Nanobody design against YlqD

The target was the YlqD protein from Bacillaceae, possibly a single domain of it. The site was a largely helical surface that mixes charged side chains with exposed leucine and methionine.

Target sequence: MKIIKKIAVKQVLTEESKRVISHKLQFEGSQLRKECEQLLFEMKKAERSTKGKFNALRTSFLKEIERREAKLKSIEFQLEQLEIVPLGTEIKESEVEAILEIKEGDHWDKIAKEIIVENGIVKEIRRG

Starting nanobody: EVQLVESGGGLVQAGGSLRLSCVASGITIDNKVMAWYRQPPGNERDWVATITLRHTIYADSVKGRFTVSRDNAKNTLYLQMNSLEPEDTATYYCWDQSRGIWGQGTLVTVSS

Structure prediction before any mutation:
């Protein structure tokens, strides 16, 4: 019988993967900062062109800014953690859906749970 | 229970300065979107300033004269008001966006 299971993909932290993860996070942070600046500009522009019930519109812009600032705070925390976590640490990067075959007599706790990647190479398929 | 309590209002002469405080309890204001509003006598509540995690934003009528800030250790939002004008006379309210909660207000009166 075949089942579908979500399994974690973890990356071993190396000098190379640390550099790649850091650049990705820095780029995402830069994009989010630019989006916040654009939202602030658009809010000020709308405020000058709108009369009456601007308070609701301001709140809408500020909610979009708040969502992005929360993501920025998360990115900044991840960058800080990246600087202090020892090399060799396994960091969850993503999940994949795996098609697994099971049969009567299989040990349920021996089903594949994690894929460990180091520098682009599958290092281990970890089983319970 | 979440509460916002404003203080620091009073009577001040035109050209003077005043600092308002808004002490929050029941929530932390660290990364919250917070705002100051004011209600002039007989008028609707007007937006004054907003602080986000990374930005401060001001109504044109107060820009350059007012500064919003927060002290996370004291869980307190501030409004520094400089170069006060009689038109700044109002009850000033603190507002928390996430919960939609208002303070009870503090009265500022600016005399000629």
């Amino acid at each position: 019988m075949k089942i579908i299971k979500k399994i974690a993909v973890k990356q071993v932290l190396t000098e190379e993967s640390k550099r790649v993860i850091s650049h990705k996070l820095q780029f995402e942070g830069s994009q989010l900062r630019k989006e916040c600046e654009q939202l602030l500009f658009e809010m000020k522009k709308a405020e000058r062109s709108t009369k009456g019930k601007f308070n609701a519109l301001r709140t809408s812009f500020l909610k979009e800014i708040e969502r992005r600032e929360a993501k920025l705070k998360s990115i900044e925390f991840q960058l800080e953690q990246l600087e202090i976590v020892p090399l060799g640490t396994e960091i969850k990067e993503s999940e994949v859906e795996a098609i697994l075959e099971i049969k009567e007599g299989d040990h349920w706790d021996k089903i594949a749970k994690e894929i460990i990647v180091e520098n682009g190479i599958v290092k281990e398929i970890r089983r319970g | 229970e979440v509460q916002l309590v404003e203080s620091g209002g009073g009577l001040v002469q035109a050209g003077g300065s005043l600092r308002l405080s808004c002490v929050a309890s029941g929530i932390t204001i660290d990364n919250k979107v917070m705002a100051w509003y004011r209600q002039p006598p007989g008028n609707e509540r007007d937006w004054v300033a907003t602080i986000t995690l990374r930005h401060t934003i001001y109504a044109d009528s107060v820009k350059g004269r007012f500064t919003v800030s927060r002290d996370n250790a004291k869980n307190t939002l501030y409004l520094q008001m400089n170069s006060l004008e009689p038109e700044d006379t109002a009850t000033y309210y603190c507002w928390d966006q996430s919960r939609g909660i208002w303070g009870q207000g503090t009265l500022v009166t600016v005399s000629s």

Residues are numbered sequentially along each chain, not by an antibody scheme. All structures and outcomes here are predictions from a model, and none has been checked by experiment. Each mutant was made from, and compared with, the best design so far, called the parent sequence. Every swap was in the nanobody.

1. Histidine in place of Arg54, with tryptophan in place of Tyr58, both in CDR2, was predicted to be severely damaging. Arg54 had lain against the target's Glu69 and Leu72 and formed a salt bridge with Glu76, despite the like charge of Arg33 nearby. Tyr58 had no consistent contact. The mutant could not be placed reliably, perhaps because histidine lacks arginine's reach and charge, though either swap could have been responsible.

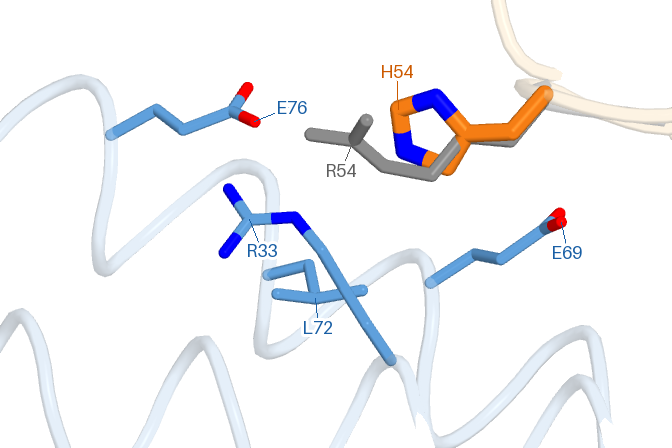
Histidine in place of Arg54, laid onto the parent's pose near target Arg33, Glu69, Leu72 and Glu76, with the old side chain gray, the new one orange and target residues blue. In every panel, a dashed line is a polar contact in that particular model; the discussion ignores those that don't recur across predictions.

2. With histidine in place of Leu53 in CDR2, the mutant came out behind in the prediction. Leucine had rested against the target's Glu69 and Lys73, and its backbone hydrogen-bonded to Glu69. No dependable binding pose emerged. A small polar ring may cover the hydrocarbon parts of those side chains less well.

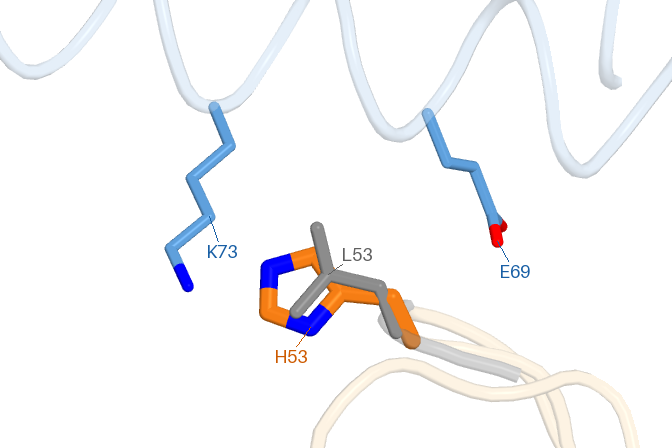
Histidine in place of Leu53, with target Glu69 and Lys73.

3. Alanine in place of Val33 in CDR1 was predicted to be strongly deleterious. Valine had packed against the target's Glu66, and without it the nanobody's placement became uncertain. A lone methyl group probably left too much of that space empty.

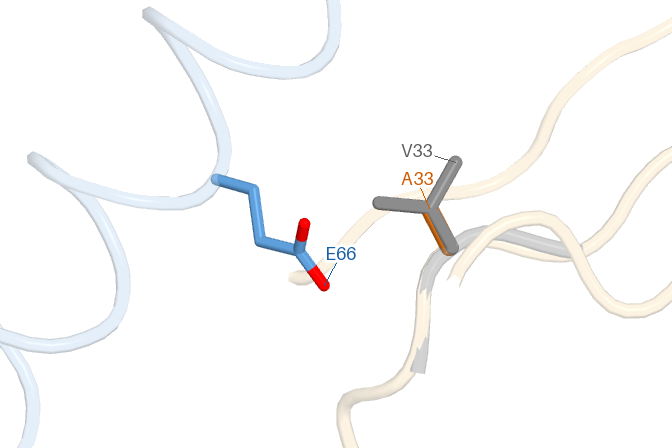
Alanine in place of Val33, laid onto the parent's pose beside target Glu66.

4. The mutant with methionine in place of Thr50 in CDR2 fell far behind in the prediction. Threonine had sat against the target's Leu62. Methionine would ordinarily suit a leucine neighbour, yet no convincing complex formed in the model, suggesting too little room for a long side chain.

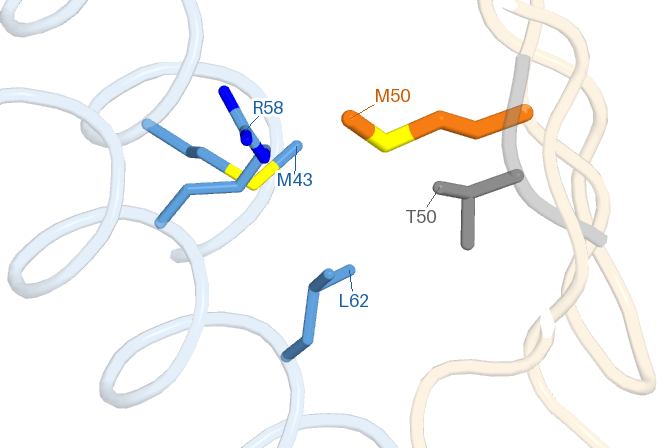
Methionine in place of Thr50, with target Met43, Arg58 and Leu62.

5. Tyrosine in place of Leu53 was predicted to be beneficial. It kept the backbone hydrogen bond to the target's Glu69 and the packing on Glu69 and Lys73, and extended to Glu76, both touching it and hydrogen-bonding to it. The nanobody's Asn31 also met target Lys73, and its Arg54 met target Arg33. Tyrosine plausibly combined a broad packing face with a polar tip beyond histidine's reach. This mutant became the parent sequence.

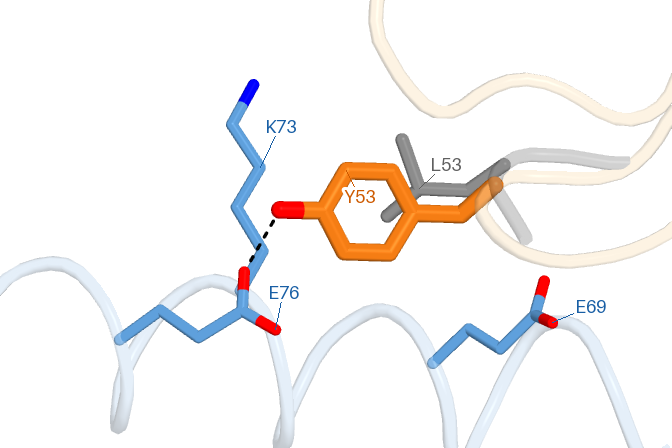
Tyrosine in place of Leu53, with target Glu69, Lys73 and Glu76.

6. Valine in place of Thr52 in CDR2 was predicted to be highly damaging. Threonine had hydrogen-bonded to the target's Glu69, and the mutant had no trustworthy pose. Valine has nearly the same shape but carries a methyl where threonine has a hydroxyl, so the lost hydrogen bond was the likely cause.

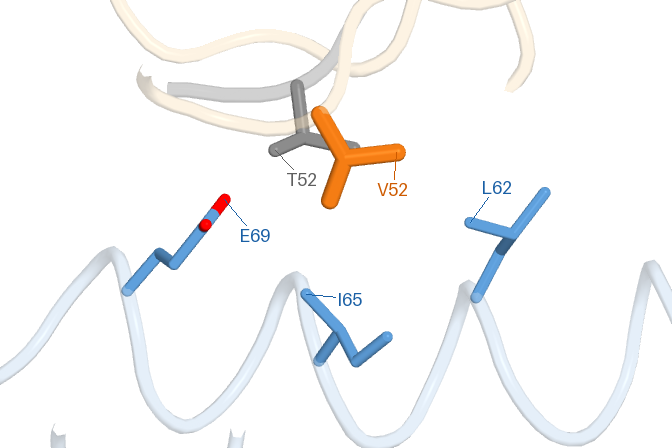
Valine in place of Thr52, laid onto the parent's pose near target Leu62, Ile65 and Glu69.

7. Aspartate in place of Tyr53, combined with proline in place of Gln97 in CDR3, came out far behind in the prediction. Tyr53 had spanned the target's Glu69, Lys73 and Glu76, while Gln97 had hydrogen-bonded to Glu66. The model found no clear placement. An acid between glutamates could be repelled, and proline cannot donate a hydrogen bond, but the two effects were not separated.

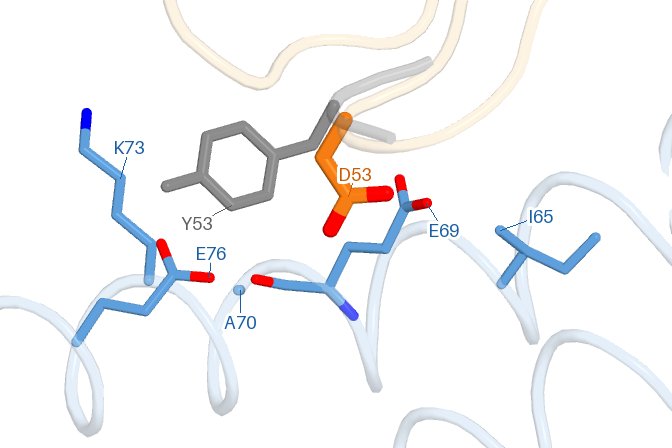
Aspartate in place of Tyr53, laid onto the parent's pose near target Ile65, Glu69, Ala70, Lys73 and Glu76.

8. Serine in place of Asp30 in CDR1 and tryptophan in place of Ile57 in CDR2 were together predicted to be strongly deleterious. Asp30 had formed a salt bridge with the target's Lys73, and Ile57 had touched Leu40 and Met43. The lost charge, crowding by the large indole ring, or both might explain why the complex was left unresolved.

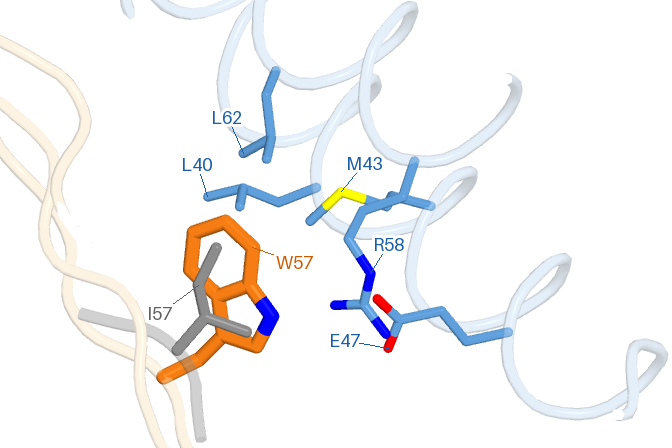
Tryptophan in place of Ile57, with target Leu40, Met43, Glu47, Arg58 and Leu62.

9. Leucine in place of Ile57 was predicted to be advantageous. It stayed against the target's Leu40 but no longer touched Met43, while the nanobody's Gln97 gained contact with target Lys63. These contacts did not readily explain the gain, although different branching at the same size may have let the nanobody settle more comfortably. The swap was carried forward.

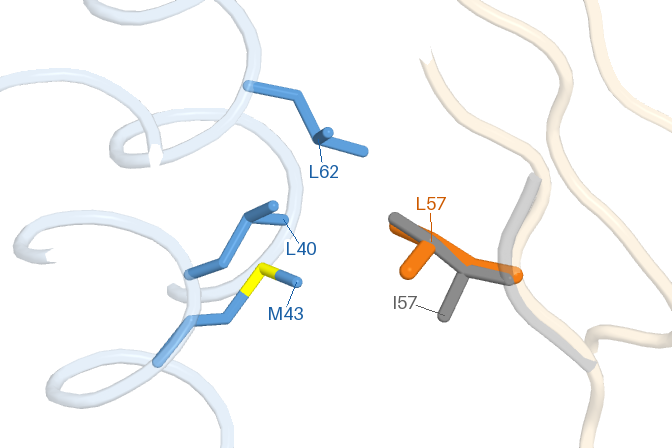
Leucine in place of Ile57, with target Leu40, Met43 and Leu62.

10. Leucine in place of Gln97 was predicted to be neutral. Glutamine had lain against the target's Thr59, Leu62 and Lys63, hydrogen-bonding to the Leu62 backbone and to Glu66. Leucine gave up the hydrogen bonds but packed against all of these residues, which apparently compensated. The parent sequence kept glutamine.

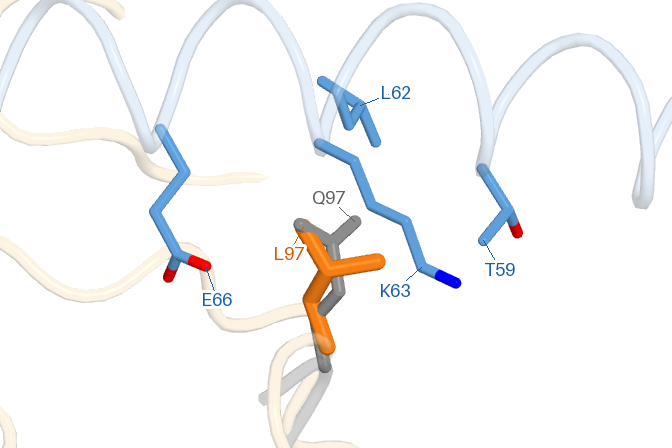
Leucine in place of Gln97, with target Thr59, Leu62, Lys63 and Glu66.

11. With lysine in place of Gln97, the predicted effect was severely damaging. Lysine might have paired with the target's Glu66, but no reliable pose was obtained. Since uncharged leucine had been tolerated, the trouble may have been a long, positively charged side chain confined near target Leu62 and Lys63.

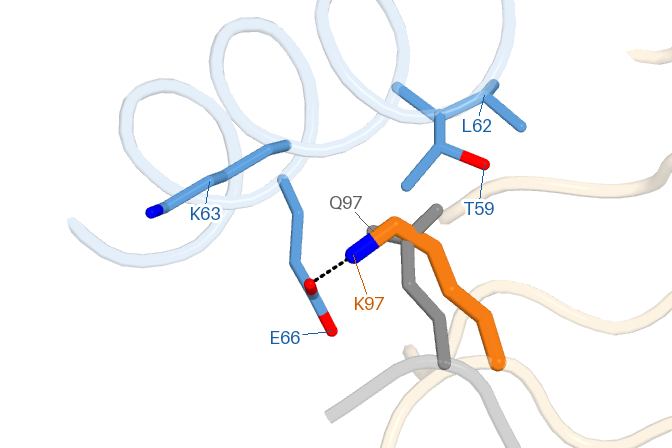
Lysine in place of Gln97, with target Thr59, Leu62, Lys63 and Glu66.

12. Isoleucine in place of Lys32 in CDR1, along with asparagine in place of Arg54, came out far behind in the prediction. Lys32 had only grazed the target's Glu66, whereas Arg54 had packed against Arg33 and Glu69, with a backbone hydrogen bond to the latter. The placement became uncertain. Shortening residue 54 was a plausible cause, but the pair also removed two positive charges near target glutamates.

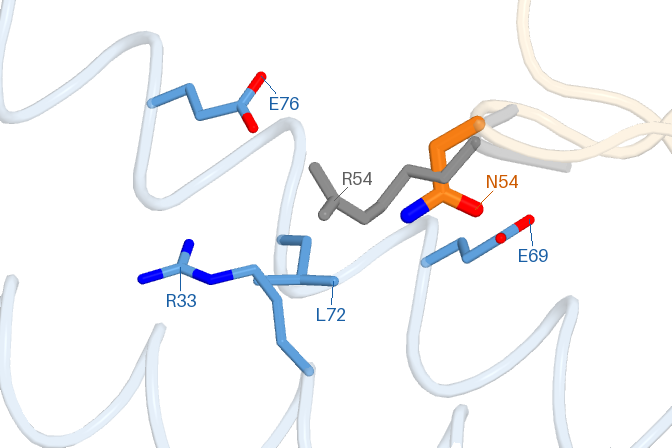
Asparagine in place of Arg54, laid onto the parent's pose near target Arg33, Glu69, Leu72 and Glu76.

13. Tyrosine in place of His55 in CDR2, with asparagine in place of Gln97, came out ahead in the prediction. Histidine had touched the target's Leu40, and the larger tyrosine covered Cys36 too. Asn97 kept the packing on target Thr59 and Leu62, lost Lys63 and Glu66, and moved its backbone-directed hydrogen bond from Leu62 to Thr59. The nanobody's Tyr37 and Trp95 now met Phe54 in a target loop, and its Trp47 formed a backbone-to-backbone hydrogen bond with target Gly52. The wider interface probably helped, though neither swap could be credited alone. Both entered the parent sequence.

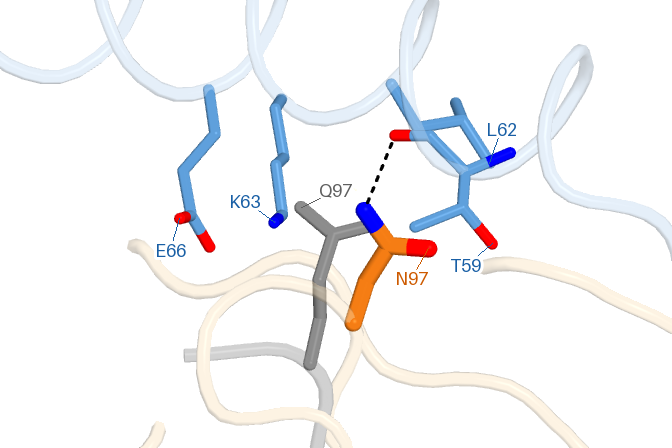
Asparagine in place of Gln97, with target Thr59, Leu62, Lys63 and Glu66.

14. Serine in place of Asn97 was predicted to be deleterious. It lost asparagine's hold on the target's Thr59 and Leu62 and merely brushed Lys63. The nanobody's Trp95 shifted to target Thr59, and the newly gained contacts with target Phe54 and Gly52 disappeared. Serine seemed too small to support the arrangement that engaged that loop.

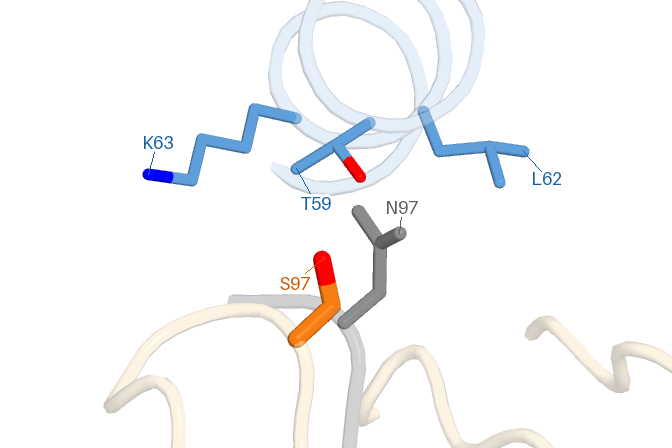
Serine in place of Asn97, with target Thr59, Leu62 and Lys63.

15. Arginine in place of Ser98 in CDR3 was predicted to be tolerated, without clear gain. Serine had hydrogen-bonded to the target's Glu66. Arginine lay against that residue without forming a salt bridge, seemingly trading one modest contact for another. Serine stayed.

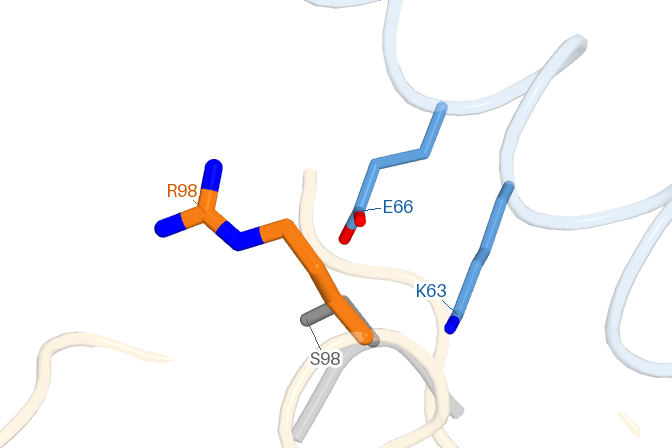
Arginine in place of Ser98, with target Lys63 and Glu66.

16. The pairing of serine in place of Tyr53 and phenylalanine in place of Leu57 was predicted to be highly damaging. The model gave no settled complex. Serine could hardly span the target's Glu69, Lys73 and Glu76 as tyrosine had, and phenylalanine may have been too bulky beside target Leu40. Their separate shares remained unknown.

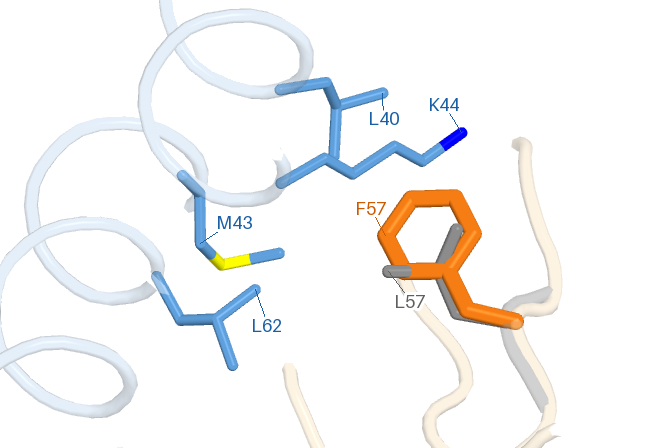
Phenylalanine in place of Leu57, laid onto the parent's pose near target Leu40, Met43, Lys44 and Leu62.

17. Aspartate in place of Asn31 in CDR1, with lysine in place of Arg54, fell far behind in the prediction. Asp31 kept asparagine's packing on the target's Lys73 and added a salt bridge to it. Lys54 kept the backbone hydrogen bond to target Glu69 and formed a salt bridge with Glu76, but lost arginine's packing on Arg33 and Glu69. The whole pose shifted. Lost packing or that displacement may have outweighed the new charge pairs, and neither swap could be singled out.

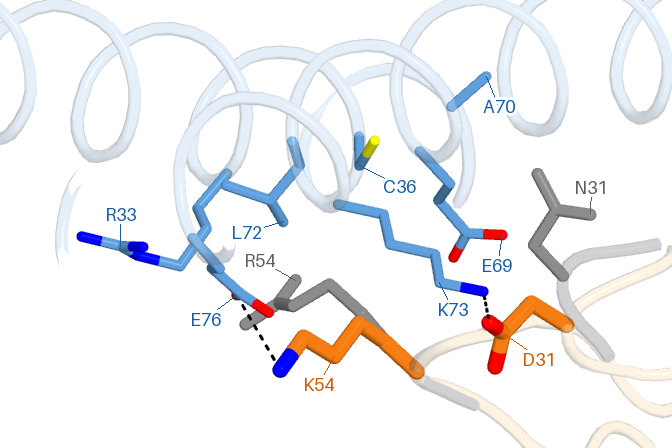
Lysine in place of Arg54 and aspartate in place of Asn31, with target Arg33, Cys36, Glu69, Ala70, Leu72, Lys73 and Glu76.

18. Isoleucine in place of Thr52 was predicted to be strongly deleterious. Like valine, it could not supply threonine's hydrogen bond to the target's Glu69, and it too left the pose undetermined. That both nonpolar replacements fared so poorly pointed again to the hydroxyl.

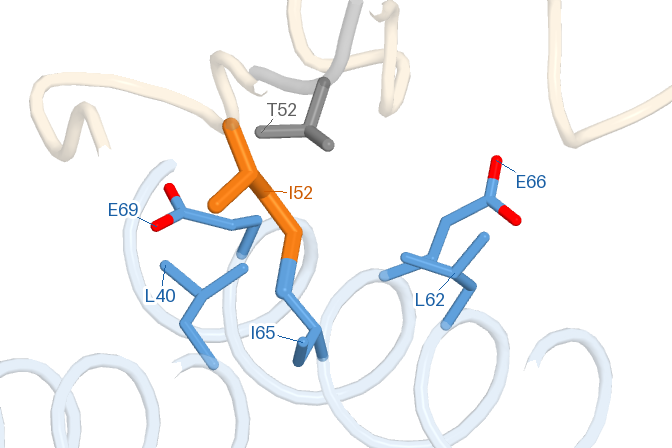
Isoleucine in place of Thr52, with target Leu40, Leu62, Ile65, Glu66 and Glu69.

19. Lysine in place of Gly100 in CDR3 came out level in the prediction. Glycine had made no persistent contact, and lysine only skimmed the target's Thr59, as would suit a position at the rim of the interface. The swap was not kept.

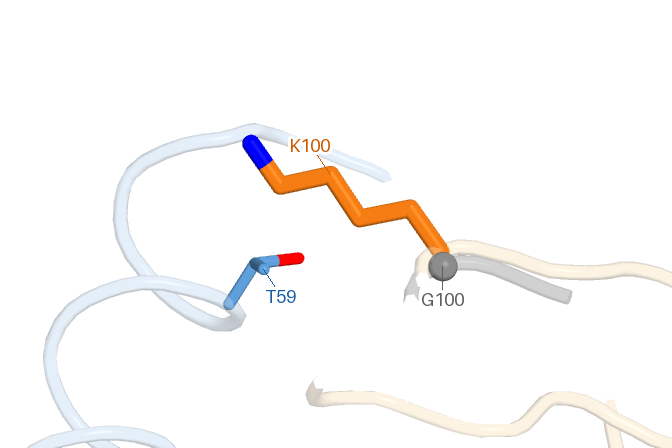
Lysine in place of Gly100, with target Thr59.

The best design overall was mutant 13, which carried tyrosine in place of Leu53, tyrosine in place of His55, leucine in place of Ile57 and asparagine in place of Gln97. It came out far ahead of the starting nanobody in the prediction, although confidence in its modelled interface was only moderate.

Final nanobody: EVQLVESGGGLVQAGGSLRLSCVASGITIDNKVMAWYRQPPGNERDWVATITYRYTLYADSVKGRFTVSRDNAKNTLYLQMNSLEPEDTATYYCWDNSRGIWGQGTLVTVSS

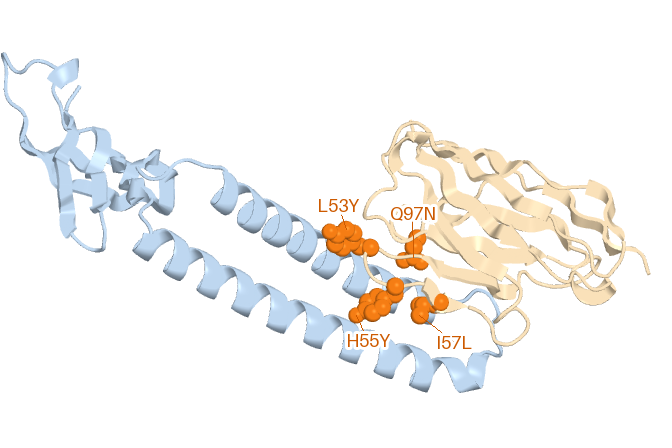
The whole final complex, with the target pale blue, the nanobody pale orange and side chains that differ from the start shown as orange spheres.

For this target, the predictions favored a CDR2 fitted closely around the target's Glu69. They favored threonine at nanobody position 52 to hydrogen-bond to it, and tyrosine at 53 to lie along target Glu69 and Lys73 and reach Glu76. Arginine at 54 appeared worth keeping, though it was only replaced alongside other swaps. The same caveat applied to Asp30, the partner of target Lys73.

Against the target's nonpolar residues, the predictions favored compact threonine at 50 beside Leu62, valine at 33 beside Leu62 and Glu66, and leucine at 57 on Leu40. Tyrosine at 55, covering target Cys36 and Leu40, was favored jointly with asparagine at 97, which held target Thr59 and Leu62. With that pair, the nanobody's Tyr37, Trp95 and Trp102 lay against target Phe54, and its framework residues 45 to 47 bonded to the same loop. Positions 98 and 100 accepted larger basic residues without benefit.

The predictions disfavored nonpolar residues at 52, alanine at 33, methionine at 50, histidine at 53, and lysine or serine at 97. Paired swaps also cast doubt on small polar residues at 53 and aromatic rings at 57, and added salt bridges did not make up for a mutant whose packing and pose had changed.